A nanobody against a dinitrogenase iron-molybdenum cofactor biosynthesis domain-containing protein

The starting design was a 115-residue nanobody that set all three CDR loops against a patch of strand, helix and loop on its target, a dinitrogenase iron-molybdenum cofactor biosynthesis domain-containing protein. None of these binders was made or assayed, so every structure and outcome is a prediction.

Target sequence: MRICIPVEDGEVSQHFGHTPEFAIFTVEGGKVVSKEMLRSPGHEPGLIPRLMEENGVDVVITGGLGRRAQDMFDEMGIRVVSGASGSVEDALRRFLDGTLVTGENICDH

Starting nanobody, numbered sequentially along the chain: QLQLVESGGGLVQAGGSMRLSCAASRNILIYIVGWHRQAPGKQRELVAKIDGRKIYYADSVKGRFTISRDNTKNTVYLQMNSLKVEDTAVYYCAARAYGLDPPYWGQGTQVTVSS

Backbone model:
């Protein structure tokens, strides 16, 4: 499976569409087997969601996400876990061990 | 710790329908969620599983059972239609993270299908 996390200063970005970089992790057998860094392709609407689909992303873990991007990921069948925070490595570890906290942002606007 | 609470079981006549619910104490989107069942004297078997957009059904329930997820309620459902006596079992909700940790289990809910 492939997991995308938007990165800002080593932290999970709160602004998916305006983030400078994306980390894409490949997980096999419950373990991280690779990490790729992708630079943002720009701000054009739909560009980033299409890039994620083209890279075989199954899950996006982000702090926040605009409604348009959410709708596109839903159509693509890409799962979005929003309301995450902290370092990218900690968020990934907690996702994999089932302890990632995302409950405070129940209302996704 | 993730907690799972099943509900919706009970007694139903053959040919009837029933919906089971599995409510989670954490964001259900971080797990692979499945329904298992254990009939008397038999081993627990996987019935249905939802893993993102990938859905699995056991051959014995295909076309009769539907697994679904409501992310706003952190709940996974099993809609059971055209029930048969052989569907009688304790139904368990299970959630598994993508790491190597063992799954979390609910306490189970009894489903009894009478002829």
């Amino acid at each position: 499976m492939r997991i995308c996390i938007p990165v800002e200063d080593g932290e999970v970005s709160q602004h998916f569409g305006h983030t400078p970089e994306f980390a894409i992790f490949t997980v096999e057998g419950g373990k991280v087997v690779s990490k790729e860094m992708l630079r943002s392709p720009g701000h054009e609407p739909g560009l980033i969601p299409r890039l994620m689909e083209e890279n075989g992303v199954d899950v996006v873990i982000t702090g926040g996400l605009g409604r348009r991007a959410q709708d596109m990921f839903d159509e693509m069948g890409i799962r979005v876990v929003s309301g995450a925070s902290g370092s990218v490595e900690d968020a990934l570890r907690r996702f994999l061990d089932g302890t990632l906290v995302t409950g405070e942002n129940i209302c996704d606007h | 710790q993730l907690q799972l609470v099943e509900s919706g079981g009970g007694l139903v006549q053959a040919g009837g329908s029933m919906r089971l619910s599995c409510a989670a104490s954490r964001n259900i989107l971080i797990y692979i969620v499945g329904w298992h069942r254990q009939a008397p004297g038999k081993q627990r078997e996987l019935v249905a599983k939802i893993d993102g957009r990938k859905i699995y059904y056991a051959d014995s329930v295909k076309g009769r059972f539907t697994i679904s997820r409501d992310n706003t309620k952190n709940t996974v459902y099993l809609q059971m239609n055209s029930l048969k006596v052989e569907d009688t079992a304790v139904y368990y909700c299970a959630a598994r993270a993508y790491g190597l940790d063992p799954p979390y289990w609910g306490q189970g809910t009894q489903v009894t299908v009478s002829s």

In CDR1, the binder's L29 lay along target R79, while its R26 and Y31 hydrogen-bonded to the backbone of target G98. CDR2 reached target M76, G77 and R79, and CDR3 met the target's helix at F95, L96 and D97. Each candidate carried one replacement and was compared with the incumbent, the best design up to that point.

The first candidate changed I to Y at position 30 in CDR1, where isoleucine nestled against target V81, F95 and G98. It scored far below the incumbent. No reliable binding mode emerged, perhaps because this largely nonpolar spot could not accommodate a broad ring with a polar tip.

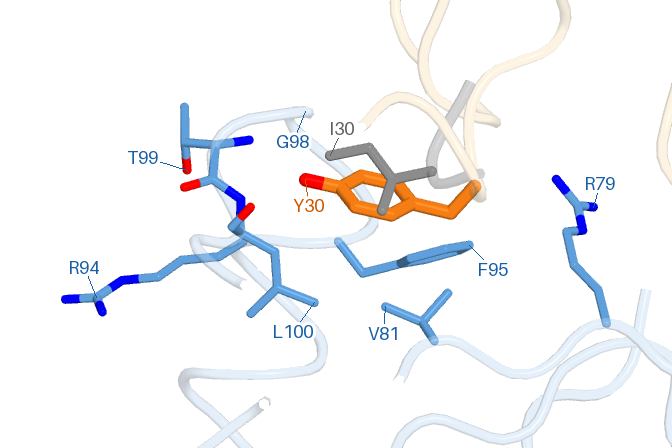
I to Y at position 30 is overlaid on the incumbent's pose, with the old side chain gray, the new one orange, and target residues including V81, F95 and G98 blue. Here and below, any dashes link polar atoms that lie close in one sampled model; the description keeps to bonds found in a majority of the models.

In CDR3 came Y to R at position 98. The tyrosine touched target M1, R79 and F95 and hydrogen-bonded to R79. The replacement was predicted to weaken binding greatly, and left the binder's placement uncertain. Arginine probably sacrificed the ring's packing while bringing a positive charge beside another.

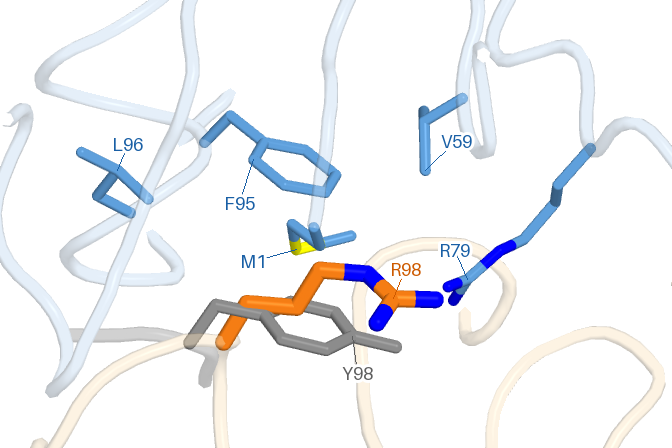
Y to R at position 98 is overlaid near target M1, R79 and F95.

D to Q at position 51 altered the CDR2 residue that formed a salt bridge with target R79. This candidate was far inferior by the score and gave no convincing complex. Glutamine can hydrogen-bond but is neutral, which suggests that the charge mattered.

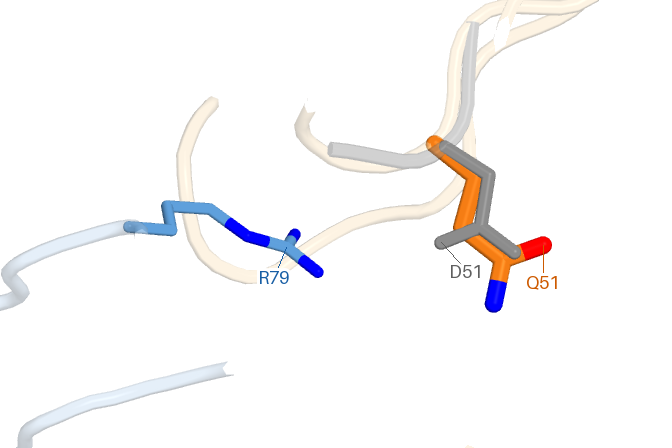
D to Q at position 51 is overlaid beside target R79.

Next was A to Q at position 97, a CDR3 alanine resting on target D97. It scored far lower, with no dependable pose. The longer side chain may have lacked room against the end of the target's helix.

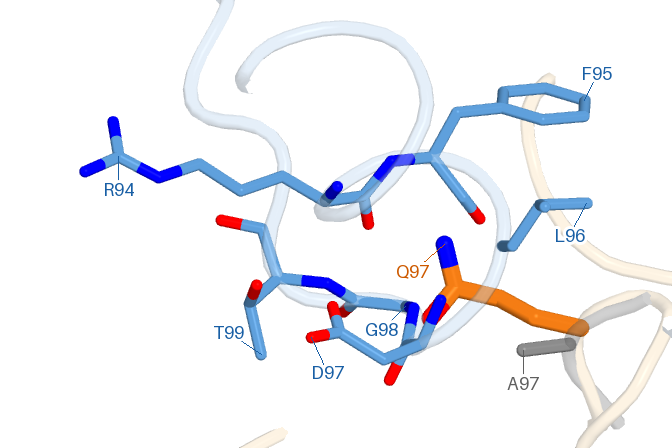
A to Q at position 97 is overlaid near target L96, D97 and G98.

With G to D at position 52, the change fell on a CDR2 glycine that only grazed target R79. Predicted binding weakened sharply, and the binder could not be placed with confidence. An acid might have paired with that arginine, but crowding or a backbone shape requiring glycine may have mattered more.

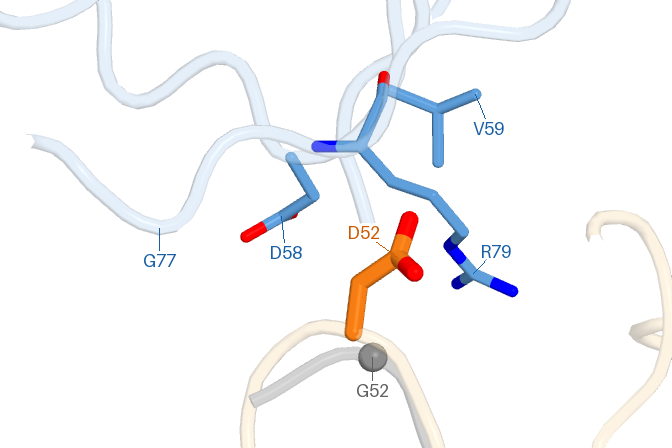
G to D at position 52 is overlaid near target D58, V59 and R79.

G to S at position 99 involved another glycine, this one in CDR3 and joined to target L96 by a hydrogen bond between backbones. The candidate scored far above the starting design and became the incumbent. Serine kept that bond, added another to the same target backbone, and packed against target D97. Nearby, binder Y98 gained packing and a backbone hydrogen bond with target L96 while losing its packing against R79, and binder R53 gained a salt bridge to target D58. The small hydroxyl probably helped fasten CDR3 to the end of the helix, where backbone carbonyls often lack partners.

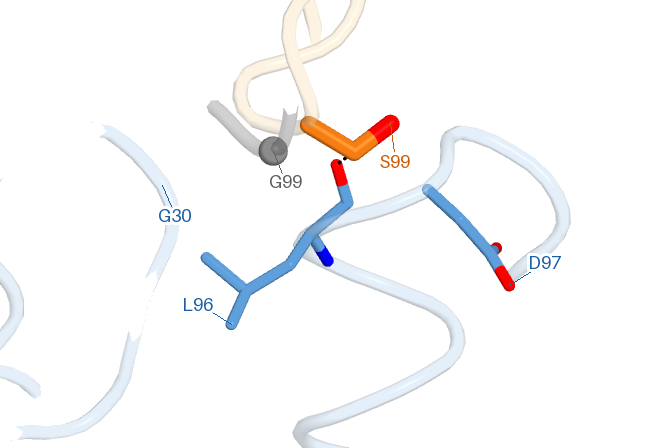
G to S at position 99 is shown with target G30, L96 and D97.

On that background came R to Y at position 53, where the CDR2 arginine paired with target D58 and touched G77. It was superior by the score and was carried forward. Tyrosine gave up the salt bridge but hydrogen-bonded to target D74 and lay across G77, I78 and R79. A flat ring covering more of the surface apparently outweighed the flexible charge pair.

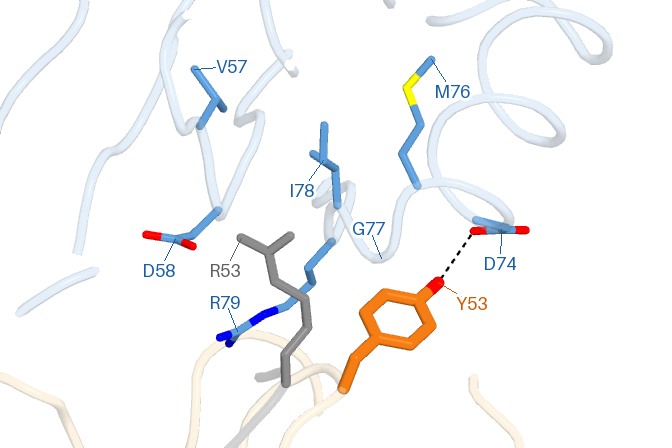
R to Y at position 53 is shown with target D58, D74, G77, I78 and R79.

Y to D at position 56 changed a CDR2 residue with no lasting target contact. The candidate scored far below the incumbent and had no trustworthy pose. The contacts did not explain this, though the ring may have supported the binder's own loop.

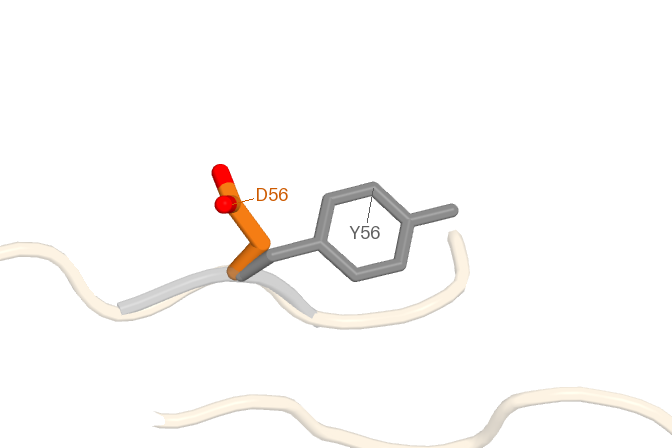
Y to D at position 56 is overlaid on the incumbent's pose, with no target residue close enough to draw.

Then came S to V at position 99, where serine bonded to the backbone of target L96 and touched D97. This was predicted to weaken binding greatly, and no clear pose remained. Valine lacks the hydroxyl, and its branching may also have crowded the site.

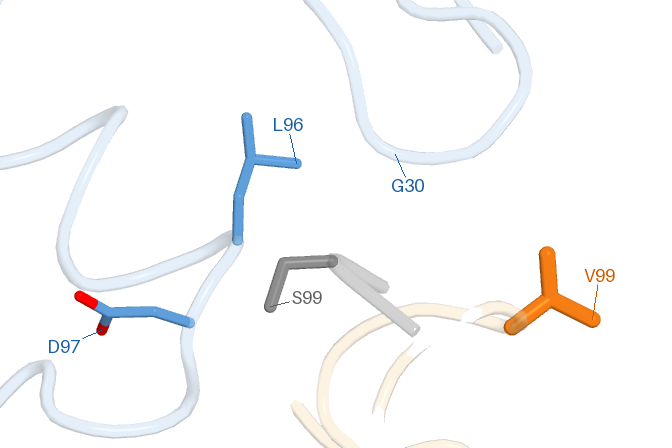
S to V at position 99 is overlaid near target G30, L96 and D97.

S to A at position 99 changed the same serine beside target L96 and D97. It was far inferior by the score, again without a reliable complex. Because alanine merely removes the hydroxyl, this pointed to hydrogen bonding as serine's likely contribution. Small size alone was not enough.

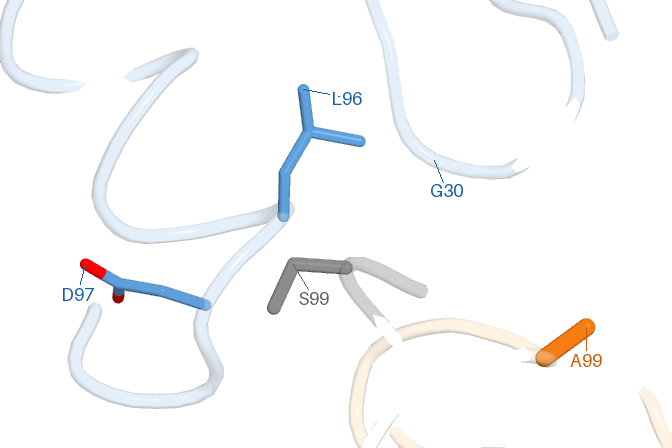
S to A at position 99 is overlaid near target G30, L96 and D97.

In CDR1, N to Y at position 27 replaced a hydrogen-bond partner of target T102. It scored far lower, and its placement was uncertain. The much larger ring probably could not reproduce the short amide's bonding geometry.

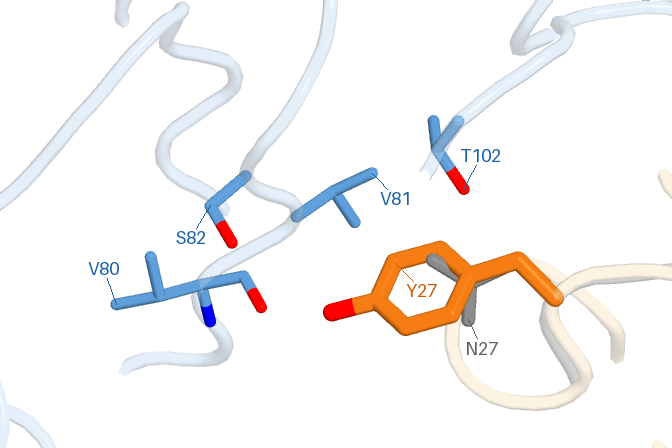
N to Y at position 27 is overlaid near target V81, S82 and T102.

P to D at position 102 concerned a CDR3 proline that made no persistent contact with the target. The replacement was predicted to strengthen binding, and it joined S99 and Y53 in the incumbent. Aspartate made no steady contact either, but binder S99 gained packing against target L96 and a hydrogen bond to the backbone of target D97. The effect seemed indirect, perhaps because removing proline's constraint let the loop settle.

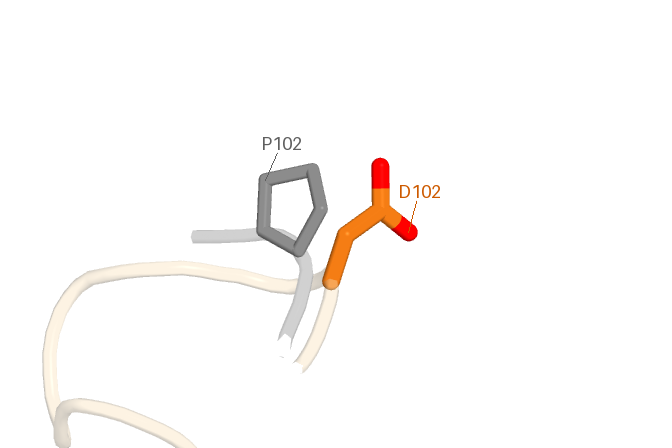
P to D at position 102 is shown, with no target residue close enough to draw.

G to Q at position 52 returned to the glycine that brushed target R79. The candidate scored far below the incumbent and yielded no credible pose. Since a neutral side chain fared poorly too, space or backbone shape seemed a likelier cause than charge.

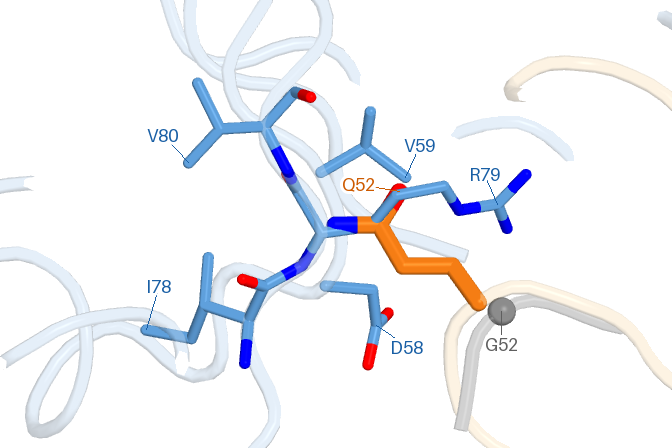
G to Q at position 52 is overlaid near target D58, V59 and R79.

S to K at position 99 replaced a serine that now touched target G30 and L96 and bonded to the backbones of L96 and D97. Predicted binding weakened greatly, with no well-defined complex. Lysine can donate hydrogen bonds, but its amine probably sat too far out to substitute for the hydroxyl.

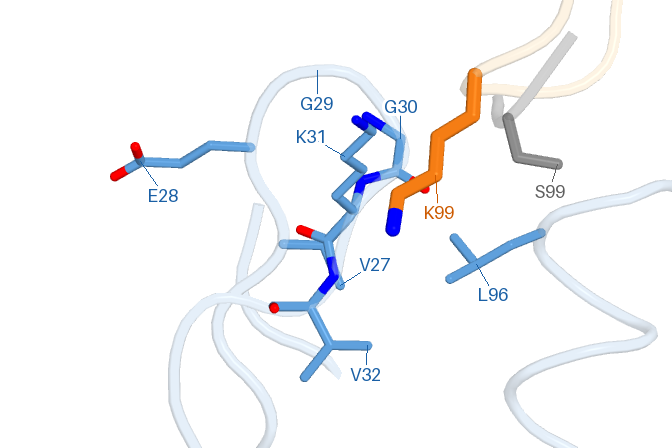
S to K at position 99 is overlaid near target E28, G30, K31 and L96.

I to M at position 30 changed the isoleucine then packed against target V81, F95, G98 and L100. It was far inferior by the score. The binder adopted a different pose, with methionine against target L38, P41 and M52. Together with the tyrosine result, this suggested that the original spot favored isoleucine's compact, branched shape.

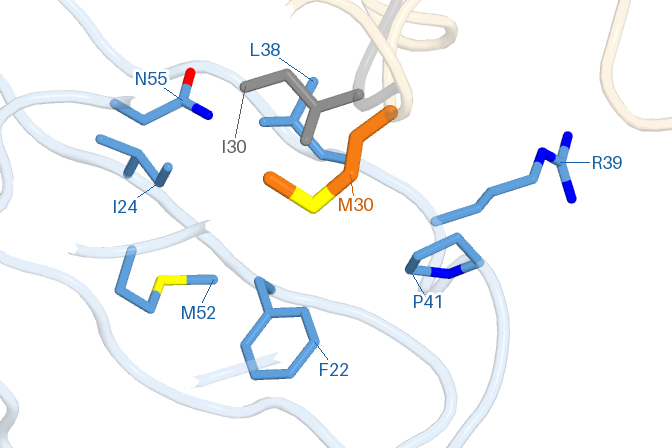
I to M at position 30 is shown near target L38, P41 and M52, with the old binder laid onto the new pose.

L to R at position 100 altered a CDR3 leucine in glancing contact with target D97. It scored far below the incumbent. Despite that nearby acid, arginine found no steady partner, and binder S99 lost its hydrogen bond to the backbone of target D97. The replacement may have disturbed the loop's seating.

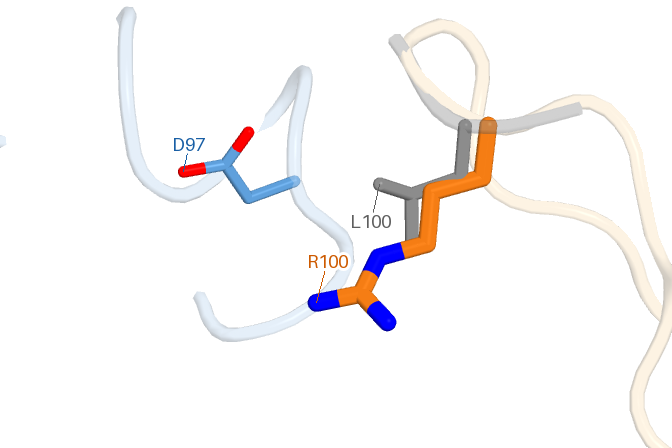
L to R at position 100 is shown with target D97.

The best design overall combined G to S at position 99, R to Y at position 53 and P to D at position 102. It scored far above the start, and its interface was predicted with confidence.

Its sequence: QLQLVESGGGLVQAGGSMRLSCAASRNILIYIVGWHRQAPGKQRELVAKIDGYKIYYADSVKGRFTISRDNTKNTVYLQMNSLKVEDTAVYYCAARAYSLDDPYWGQGTQVTVSS

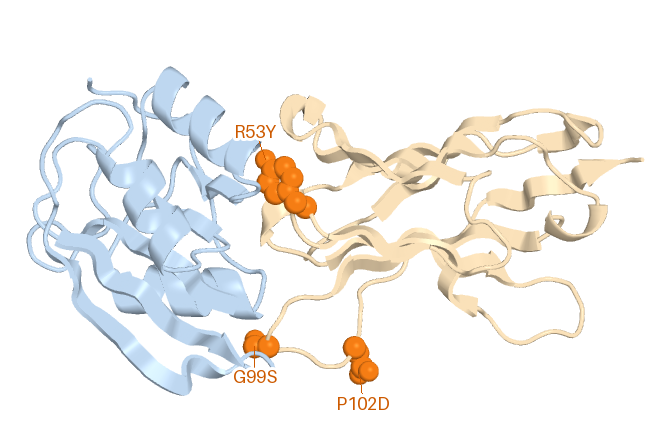
The whole final complex is shown with the target pale blue, the binder pale orange, and side chains that differ from the start as orange spheres.

For this target, the predictions favored a binder that gripped both the region around target R79 and the helix end at target L96 and D97. Around the arginine, that meant an acid at binder position 51, glycine at 52, and tyrosines at 53 and 98 to supply packing and hydrogen bonds together. At the helix, it meant a small alanine at binder position 97 and serine's short hydroxyl at 99, apparently helped from a distance by aspartate at 102. In CDR1, they favored isoleucine at 30 for the nonpolar patch and asparagine at 27 for its hydrogen bond.

The predictions disfavored extra bulk at the small positions, loss of the charge at binder position 51 or the hydroxyl at 99, and long basic side chains at 98 through 100. They also favored keeping binder Y56 and L100 over the charged replacements tried, so a residue with little target contact was not necessarily free to change.